User: A tryptophan on one of the target's helices stands out in the site I am looking at. The target is a type II toxin-antitoxin system RelE/ParE family toxin from a candidate division KSB1 bacterium, and the design is an 88-residue minibinder.

Target sequence: MKTSSAKRQIEKTRAFSKDIKKLPREVATAGWKAVLRLQDDIYAPQLNLRKLEGYDDVWRLVVKKDYRLVYSFDGNNIYLLRFAHRKDIYRLDIPLK

Starting binder: NKEIENMSPEDRKKKLYKILIESLAAADFAGYDLASIGISKSTVAKNVDALDSGDYNTIEAFVNSLSSSQLKTILRLAAGDYGDDDDQ

Predicted starting complex, target first:
Amino acid sequence: MKTSSAKRQIEKTRAFSKDIKKLPREVATAGWKAVLRLQDDIYAPQLNLRKLEGYDDVWRLVVKKDYRLVYSFDGNNIYLLRFAHRKDIYRLDIPLK
Amino acid sequence: NKEIENMSPEDRKKKLYKILIESLAAADFAGYDLASIGISKSTVAKNVDALDSGDYNTIEAFVNSLSSSQLKTILRLAAGDYGDDDDQ
């Protein structure tokens, strides 16, 4: 079982950082709050978490109903991969690492 | 936008506060180093929580504590100008 006492660090891909700049400010802020909650509880039920099929340990959470934040994690880090509207997110290349 | 022009002074102030606080959160998320202007992540989190709960007294105290230089930088961030060196 992954220990919940240690706080993971946040790592962002270049693609994620570019995604943020395209989003409405309110959406980016809500995603920022969601990531803080992930740091507190990687399995927080309020985030509507789902593991994505076809990937090795890649997850998504829901932001503001229509937006999706895609991430992965290990014991030390949360890796923020992509963040976009649900209509766009699954067409994007998911940068793994 | 004519709806903004018809807003009360209080509603305009609340809209400005929302823009400032959300701009800080979005900038941190996009990789901007807020510590470079003396603003910690915990301060941003406190004010985002205050925005969500309608605690404008907390937000006003924070905004009133900003130096002119800090405010100018935050307004630049609100305009989307992060000083992007990662696009190179």

How do they meet?

Model: Every structure and binding verdict here comes from a computed interface, not a measurement. That tryptophan is the target's W32, which touches the binder's second and third helices. Each step makes substitutions in the template, meaning the best design so far, and is compared with it.

User: The first step combines E22D, F29Y and Y82E. What happens?

Model: On binder helix 2, E22 lies against target R25, E26 and T29, while F29 sits in a hydrophobic pocket that includes target F16, I20, W32, V35 and F83. Y82, in the binder's tail, touches target K21. The variant ranks far lower, and no reliable placement on the target emerges. Disturbing the pocket is a plausible cause, but this step cannot separate the substitutions.

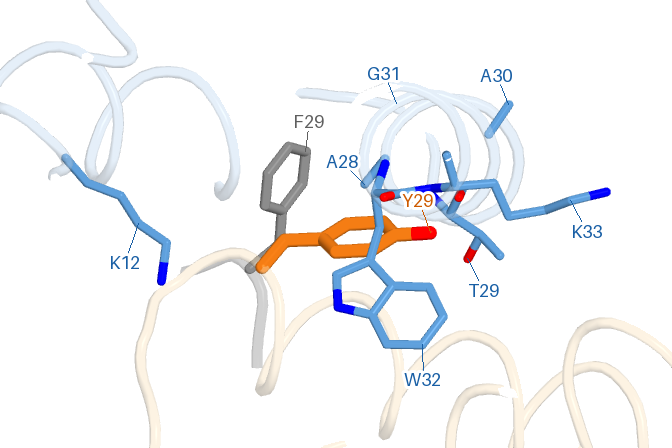
F29Y is overlaid on the earlier pose near target G31 and W32, with the old side chain gray, the new one orange and target residues blue. Throughout, dashed lines are the polar contacts of just the one model drawn; the description keeps to bonds found in a majority of the models.

User: What about A78L with D87L?

Model: A78, on binder helix 5, makes a backbone hydrogen bond with target R25, and D87 in the tail grazes target K18. The pair scores below the template. Neither leucine holds a contact, and helix 2 loses some contacts with target K12, I20 and L69, although binder D28 now rests against W32. The effects seem to spread beyond the substituted positions.

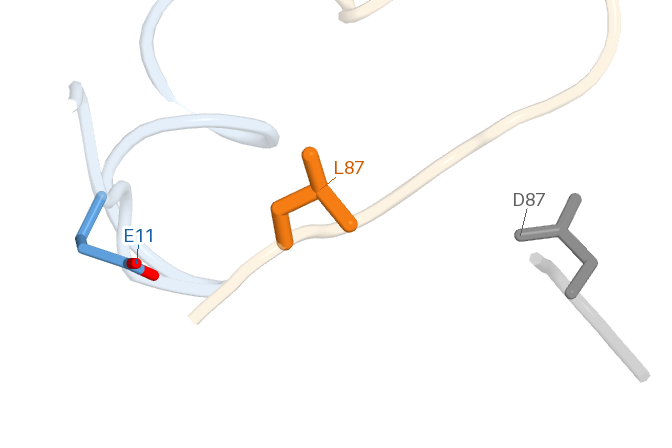
D87L is shown near target E11, with the old binder laid onto the new pose.

User: And K15F?

Model: K15 is on binder helix 2 and has no lasting contact with the target. The ranking is about the same. Phenylalanine finds no partner either, so its added hydrophobic surface probably goes unused.

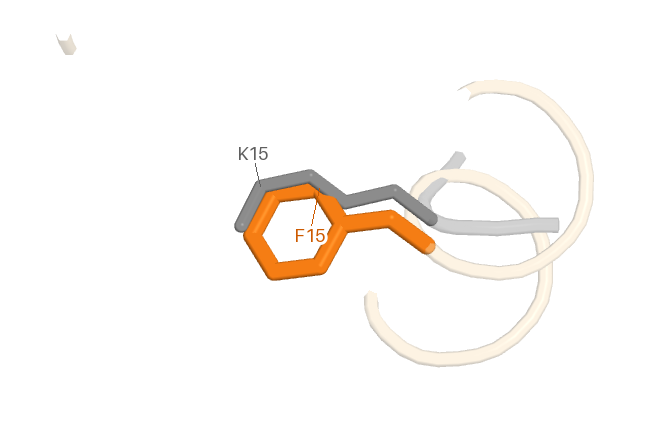
K15F is shown with no target residue close enough to draw.

User: How do A78W and D86E fare?

Model: Both original residues make backbone hydrogen bonds, A78 with target R25 and the tail's D86 with target R14. This variant is predicted to bind worse. Both bonds disappear, and the new tryptophan only brushes R25. Binder E22 also loses its packing with R25, and D28 its bond to target K12. Position 78 may need a small residue, though neither bulky replacement is tested alone.

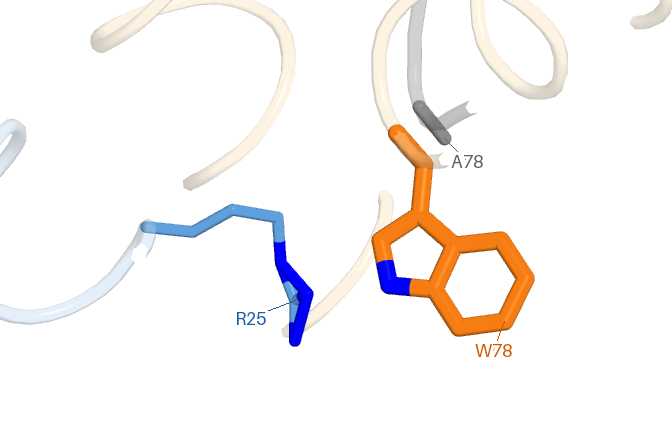
A78W is shown beside target R25.

User: What does E22Q do?

Model: E22 rests against target R25, E26 and T29, with a backbone hydrogen bond to T29. The substitution ranks higher and replaces the starting design as the template. Glutamine keeps those contacts. Elsewhere, binder D49 gains a salt bridge with target K33, while D28 loses its backbone bond to target K12. The likely benefit is removing a negative charge beside target E26 while preserving the side chain's length and shape.

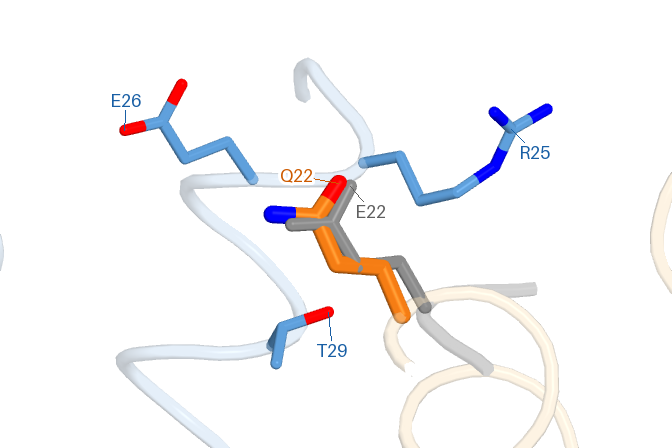
E22Q is shown with target R25, E26 and T29.

User: Suppose D28P comes with F29Y?

Model: Binder D28 leans on target W32 and hydrogen bonds to it, and its neighbor F29 fills the pocket. The combination scores far below the template, with no dependable model of the complex. Proline cannot offer aspartate's side-chain hydrogen bonding and may distort helix 2, but its effect is entangled with the tyrosine's.

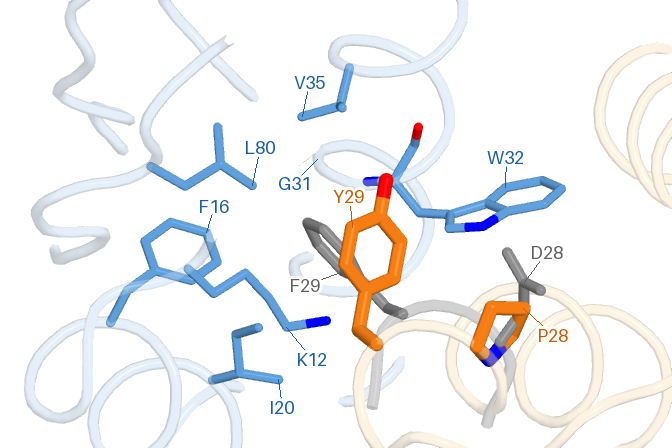
F29Y and D28P are overlaid on the earlier pose near target K12, F16, I20 and W32.

User: What comes of T73I?

Model: T73, on binder helix 5, does not steadily engage the target. Predicted binding is essentially unchanged, and the template keeps threonine. Isoleucine also stays out of the interface, which probably explains the indifference.

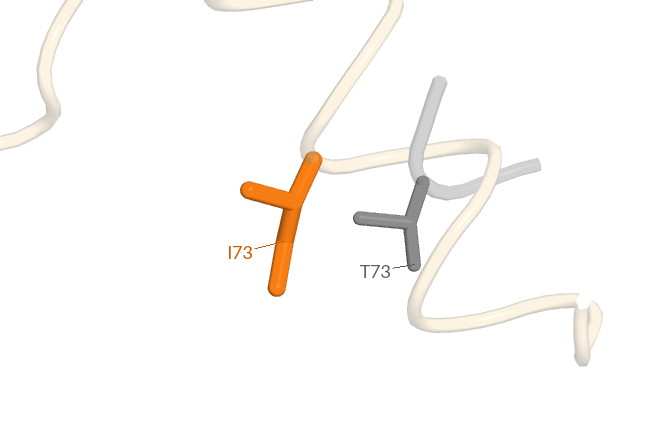
T73I is shown without any target residue in drawing range.

User: How about F29N?

Model: Besides filling the pocket, F29 makes a backbone hydrogen bond with target K12. With asparagine, the design is predicted to bind far worse, and its position on the target becomes uncertain. A short polar amide presumably cannot replace a broad nonpolar ring among these hydrophobic side chains.

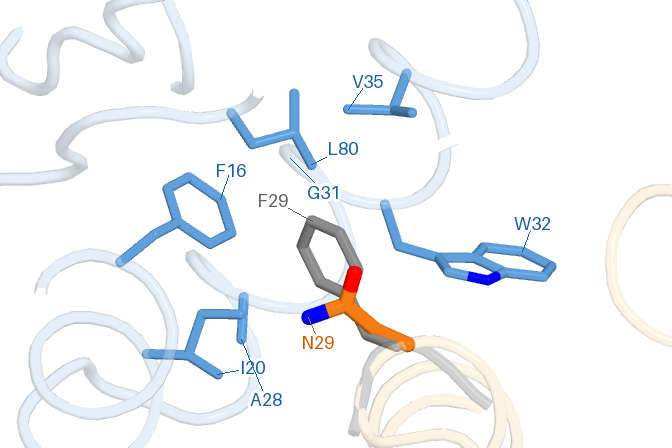
F29N is overlaid on the earlier pose among target F16, I20, W32 and V35.

User: What is the result of I19Q?

Model: I19, on binder helix 2, makes only glancing contact with target R25. The variant ranks far lower. The new glutamine has no stable target contact, and binder Q22 stops packing against R25. Those small changes hardly explain the size of the drop. Isoleucine may support the binder's own fold, but that is an inference.

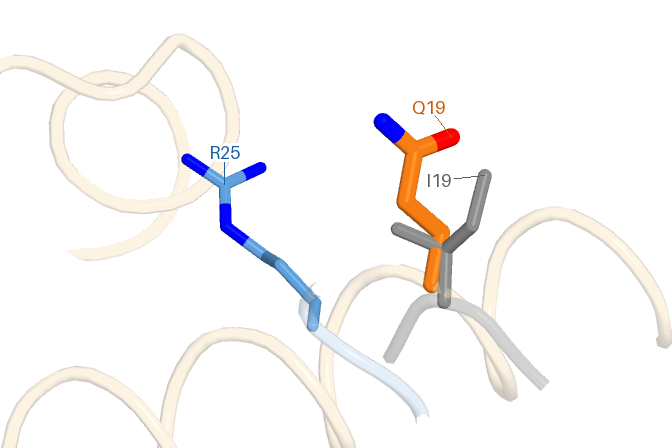
I19Q is shown near target R25.

User: And Q22H?

Model: Q22 lies along target R25, E26 and T29. Histidine scores far below it. The ring keeps those contacts and adds a hydrogen bond to T29, while binder A26 and Y82 pick up contacts with R25. However, binder D49 loses its salt bridge to target K33, and A78 its backbone bond to R25. The ring may shift how the helices sit, so new contacts need not mean a better interface.

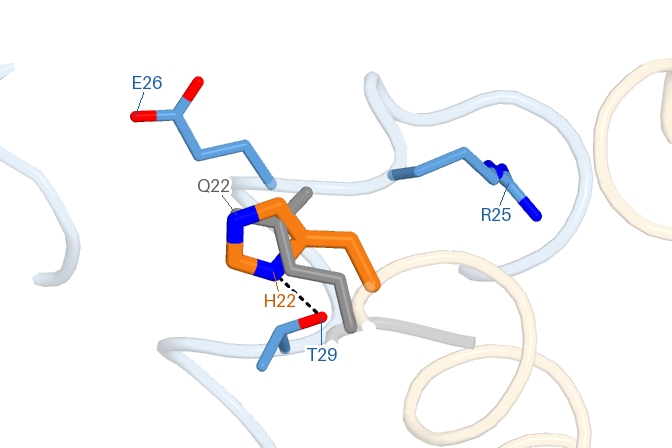
Q22H is shown against target R25, E26 and T29.

User: Where does V48I land?

Model: V48, on binder helix 3, touches target T29 and W32. The variant ranks about level with the template and is not carried forward. Isoleucine touches the same residues, and binder D28 gains a backbone hydrogen bond and a salt bridge with target K12. There seems to be room for a slightly larger branched side chain, without a clear benefit.

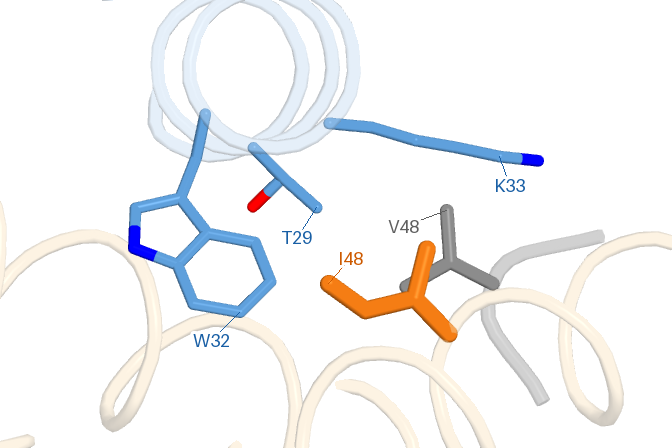
V48I is shown with target T29, W32 and K33.

User: What happens with F29H?

Model: The F29 ring is surrounded by target F16, I20, G31, W32, V35, L80 and F83. Histidine ranks far lower and yields no trustworthy binding arrangement. It is aromatic but smaller and more polar, which suggests that a flat ring alone does not satisfy this pocket.

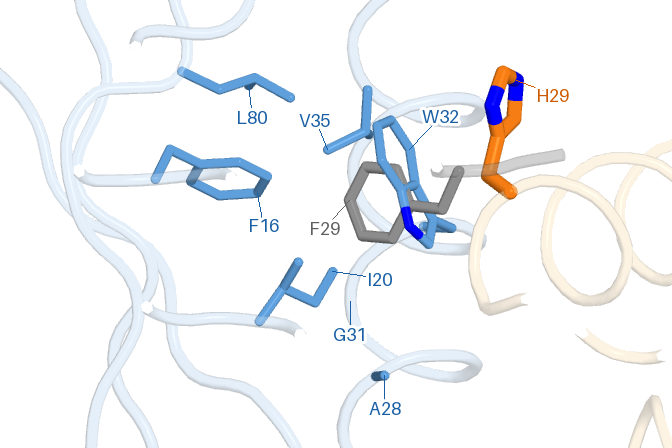
F29H is shown among target F16, I20, W32 and V35.

User: And F29Y by itself?

Model: F29 starts from those same pocket contacts. Tyrosine is predicted to bind far worse, again without a reliable pose. Its only addition is a hydroxyl, which probably crowds the pocket or is buried without a partner. This substitution could therefore account for the drops in both earlier combinations containing it, though that does not show its companions are harmless.

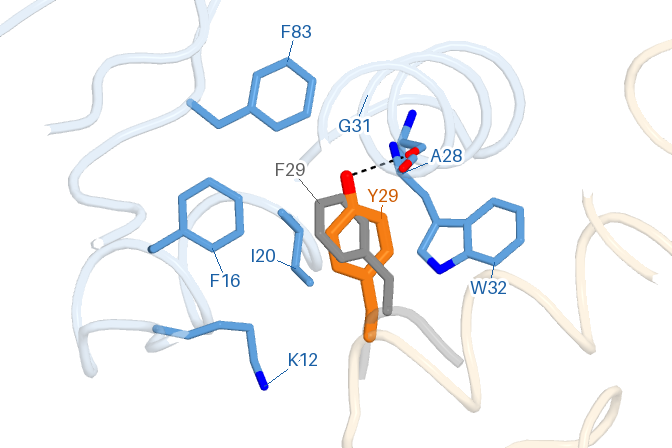
F29Y is shown with target F16, I20, W32 and F83.

User: How does Q22F compare?

Model: Q22 spans target R25, E26 and T29. The phenylalanine variant scores far below the template. It retains E26 and T29 but lets go of R25, which binder A26 now touches. Binder D28 loses its hydrogen bond to target W32, V44 its packing there, and D49 its salt bridge to target K33. As with histidine, a rigid ring seems to unsettle contacts well beyond its own position.

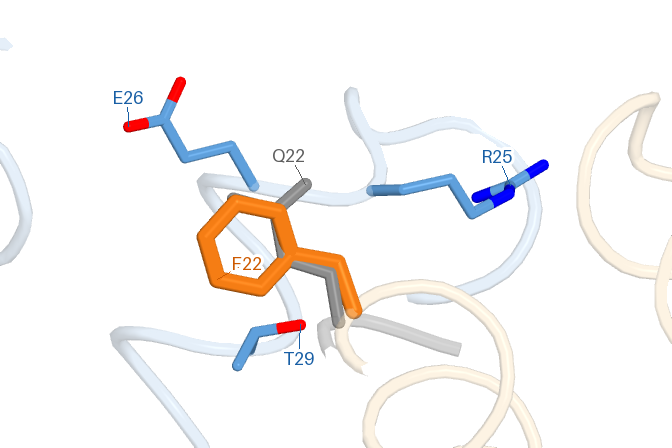
Q22F is shown beside target R25, E26 and T29.

User: What about A30M together with N57K?

Model: Binder A30, on helix 2, just reaches target K12, while N57 on helix 4 has no regular target partner. The pair ranks higher, and both enter the template. M30 lies across target S17, I20 and K21, whereas K57 stays unengaged. Binder F29 adds contact with target A28, and D86 forms a salt bridge with target K21. Methionine's flexible, nonpolar chain plausibly extends the packing beside the pocket, although no step isolates it.

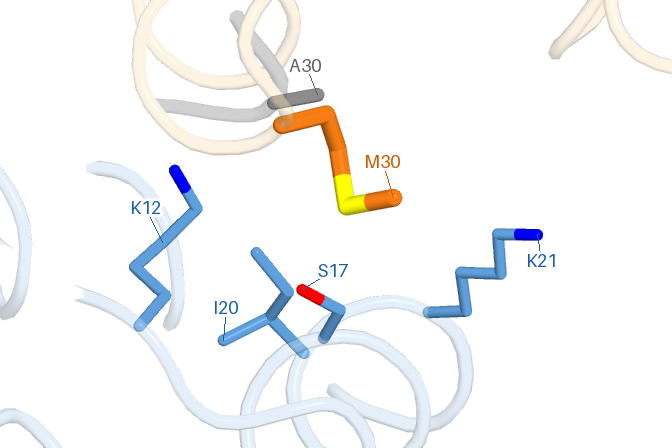
A30M is shown with target K12, S17, I20 and K21.

User: What do A45L and V48W do?

Model: Both are on binder helix 3, where A45 meets target W32 and V48 now meets target T29 and K33. The design ranks far lower, and the prediction cannot place it with confidence. Larger side chains probably crowd this close approach to the target helix. Isoleucine is tolerated at 48, but tryptophan is much bigger, and either substitution could be responsible.

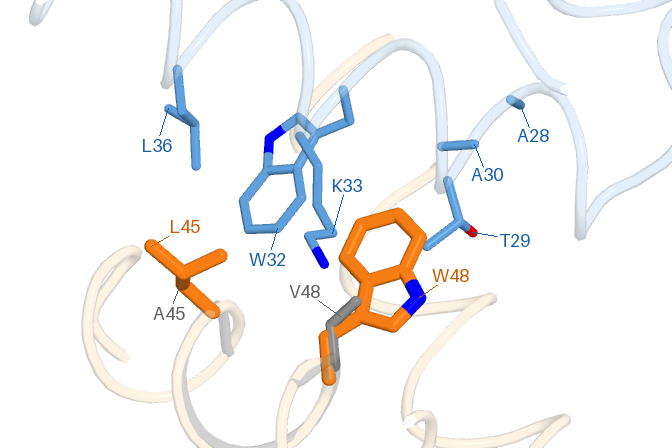
V48W and A45L are overlaid on the earlier pose near target T29, W32 and K33.

User: And S36K, L77F and A79K together?

Model: S36 is in a binder loop, L77 and A79 are on helix 5, and none keeps a contact with the target. The variant scores above the template, and all three are kept. The new residues make no steady target contacts either, and binder A25 loses its packing with target T29. The contacts do not explain this gain.

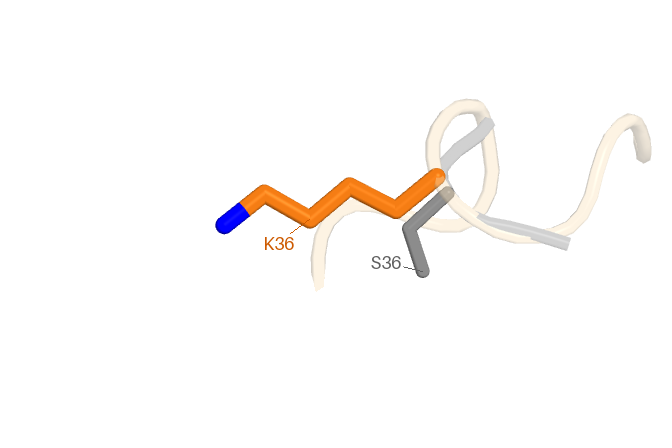
S36K is shown with no target residue near enough to include.

User: Which design ranks highest overall?

Model: The one carrying E22Q, A30M, S36K, N57K, L77F and A79K. It is predicted to bind far better than the starting design, and its interface is modelled with confidence.

Final binder: NKEIENMSPEDRKKKLYKILIQSLAAADFMGYDLAKIGISKSTVAKNVDALDSGDYKTIEAFVNSLSSSQLKTILRFAKGDYGDDDDQ

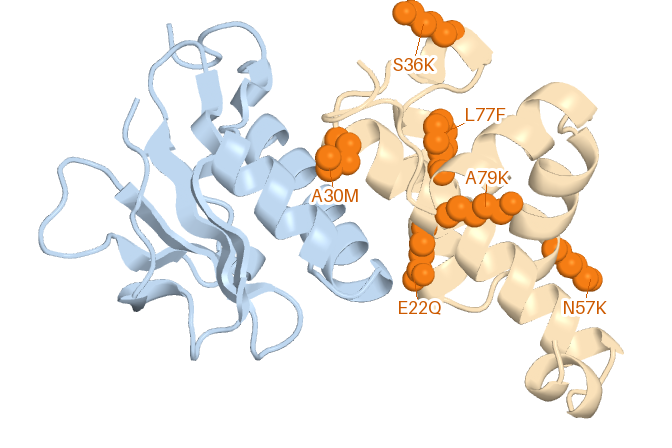
The whole final complex is shown with the target pale blue, the binder pale orange and side chains that differ from the start as orange spheres.

User: So what does this target want from a binder?

Model: The predictions favor phenylalanine at binder position 29, seated among target F16, I20, W32, V35 and F83. Tyrosine, histidine and asparagine all rank far lower there. At position 22 they favor glutamine, neutral and flexible, against target R25, E26 and T29, over glutamate or the rings tried. Methionine at 30 appears to suit the pocket's rim, though its gain is shared with N57K.

Around target W32, the favored design uses compact side chains at binder A25, V44, A45 and V48, along with a hydrogen bond from D28 and packing from K41. Acidic residues meet the target's lysines, with binder D49 and D52 pairing with K33 and D85 with K21. Binder A78 keeps its backbone bond to target R25.

The predictions argue against polar groups in the pocket and against trading binder I19 for glutamine, however little it touches the target. Less certainly, because the evidence comes from combined substitutions, they also discourage proline at 28 and much bulkier side chains at 45, 48 and 78.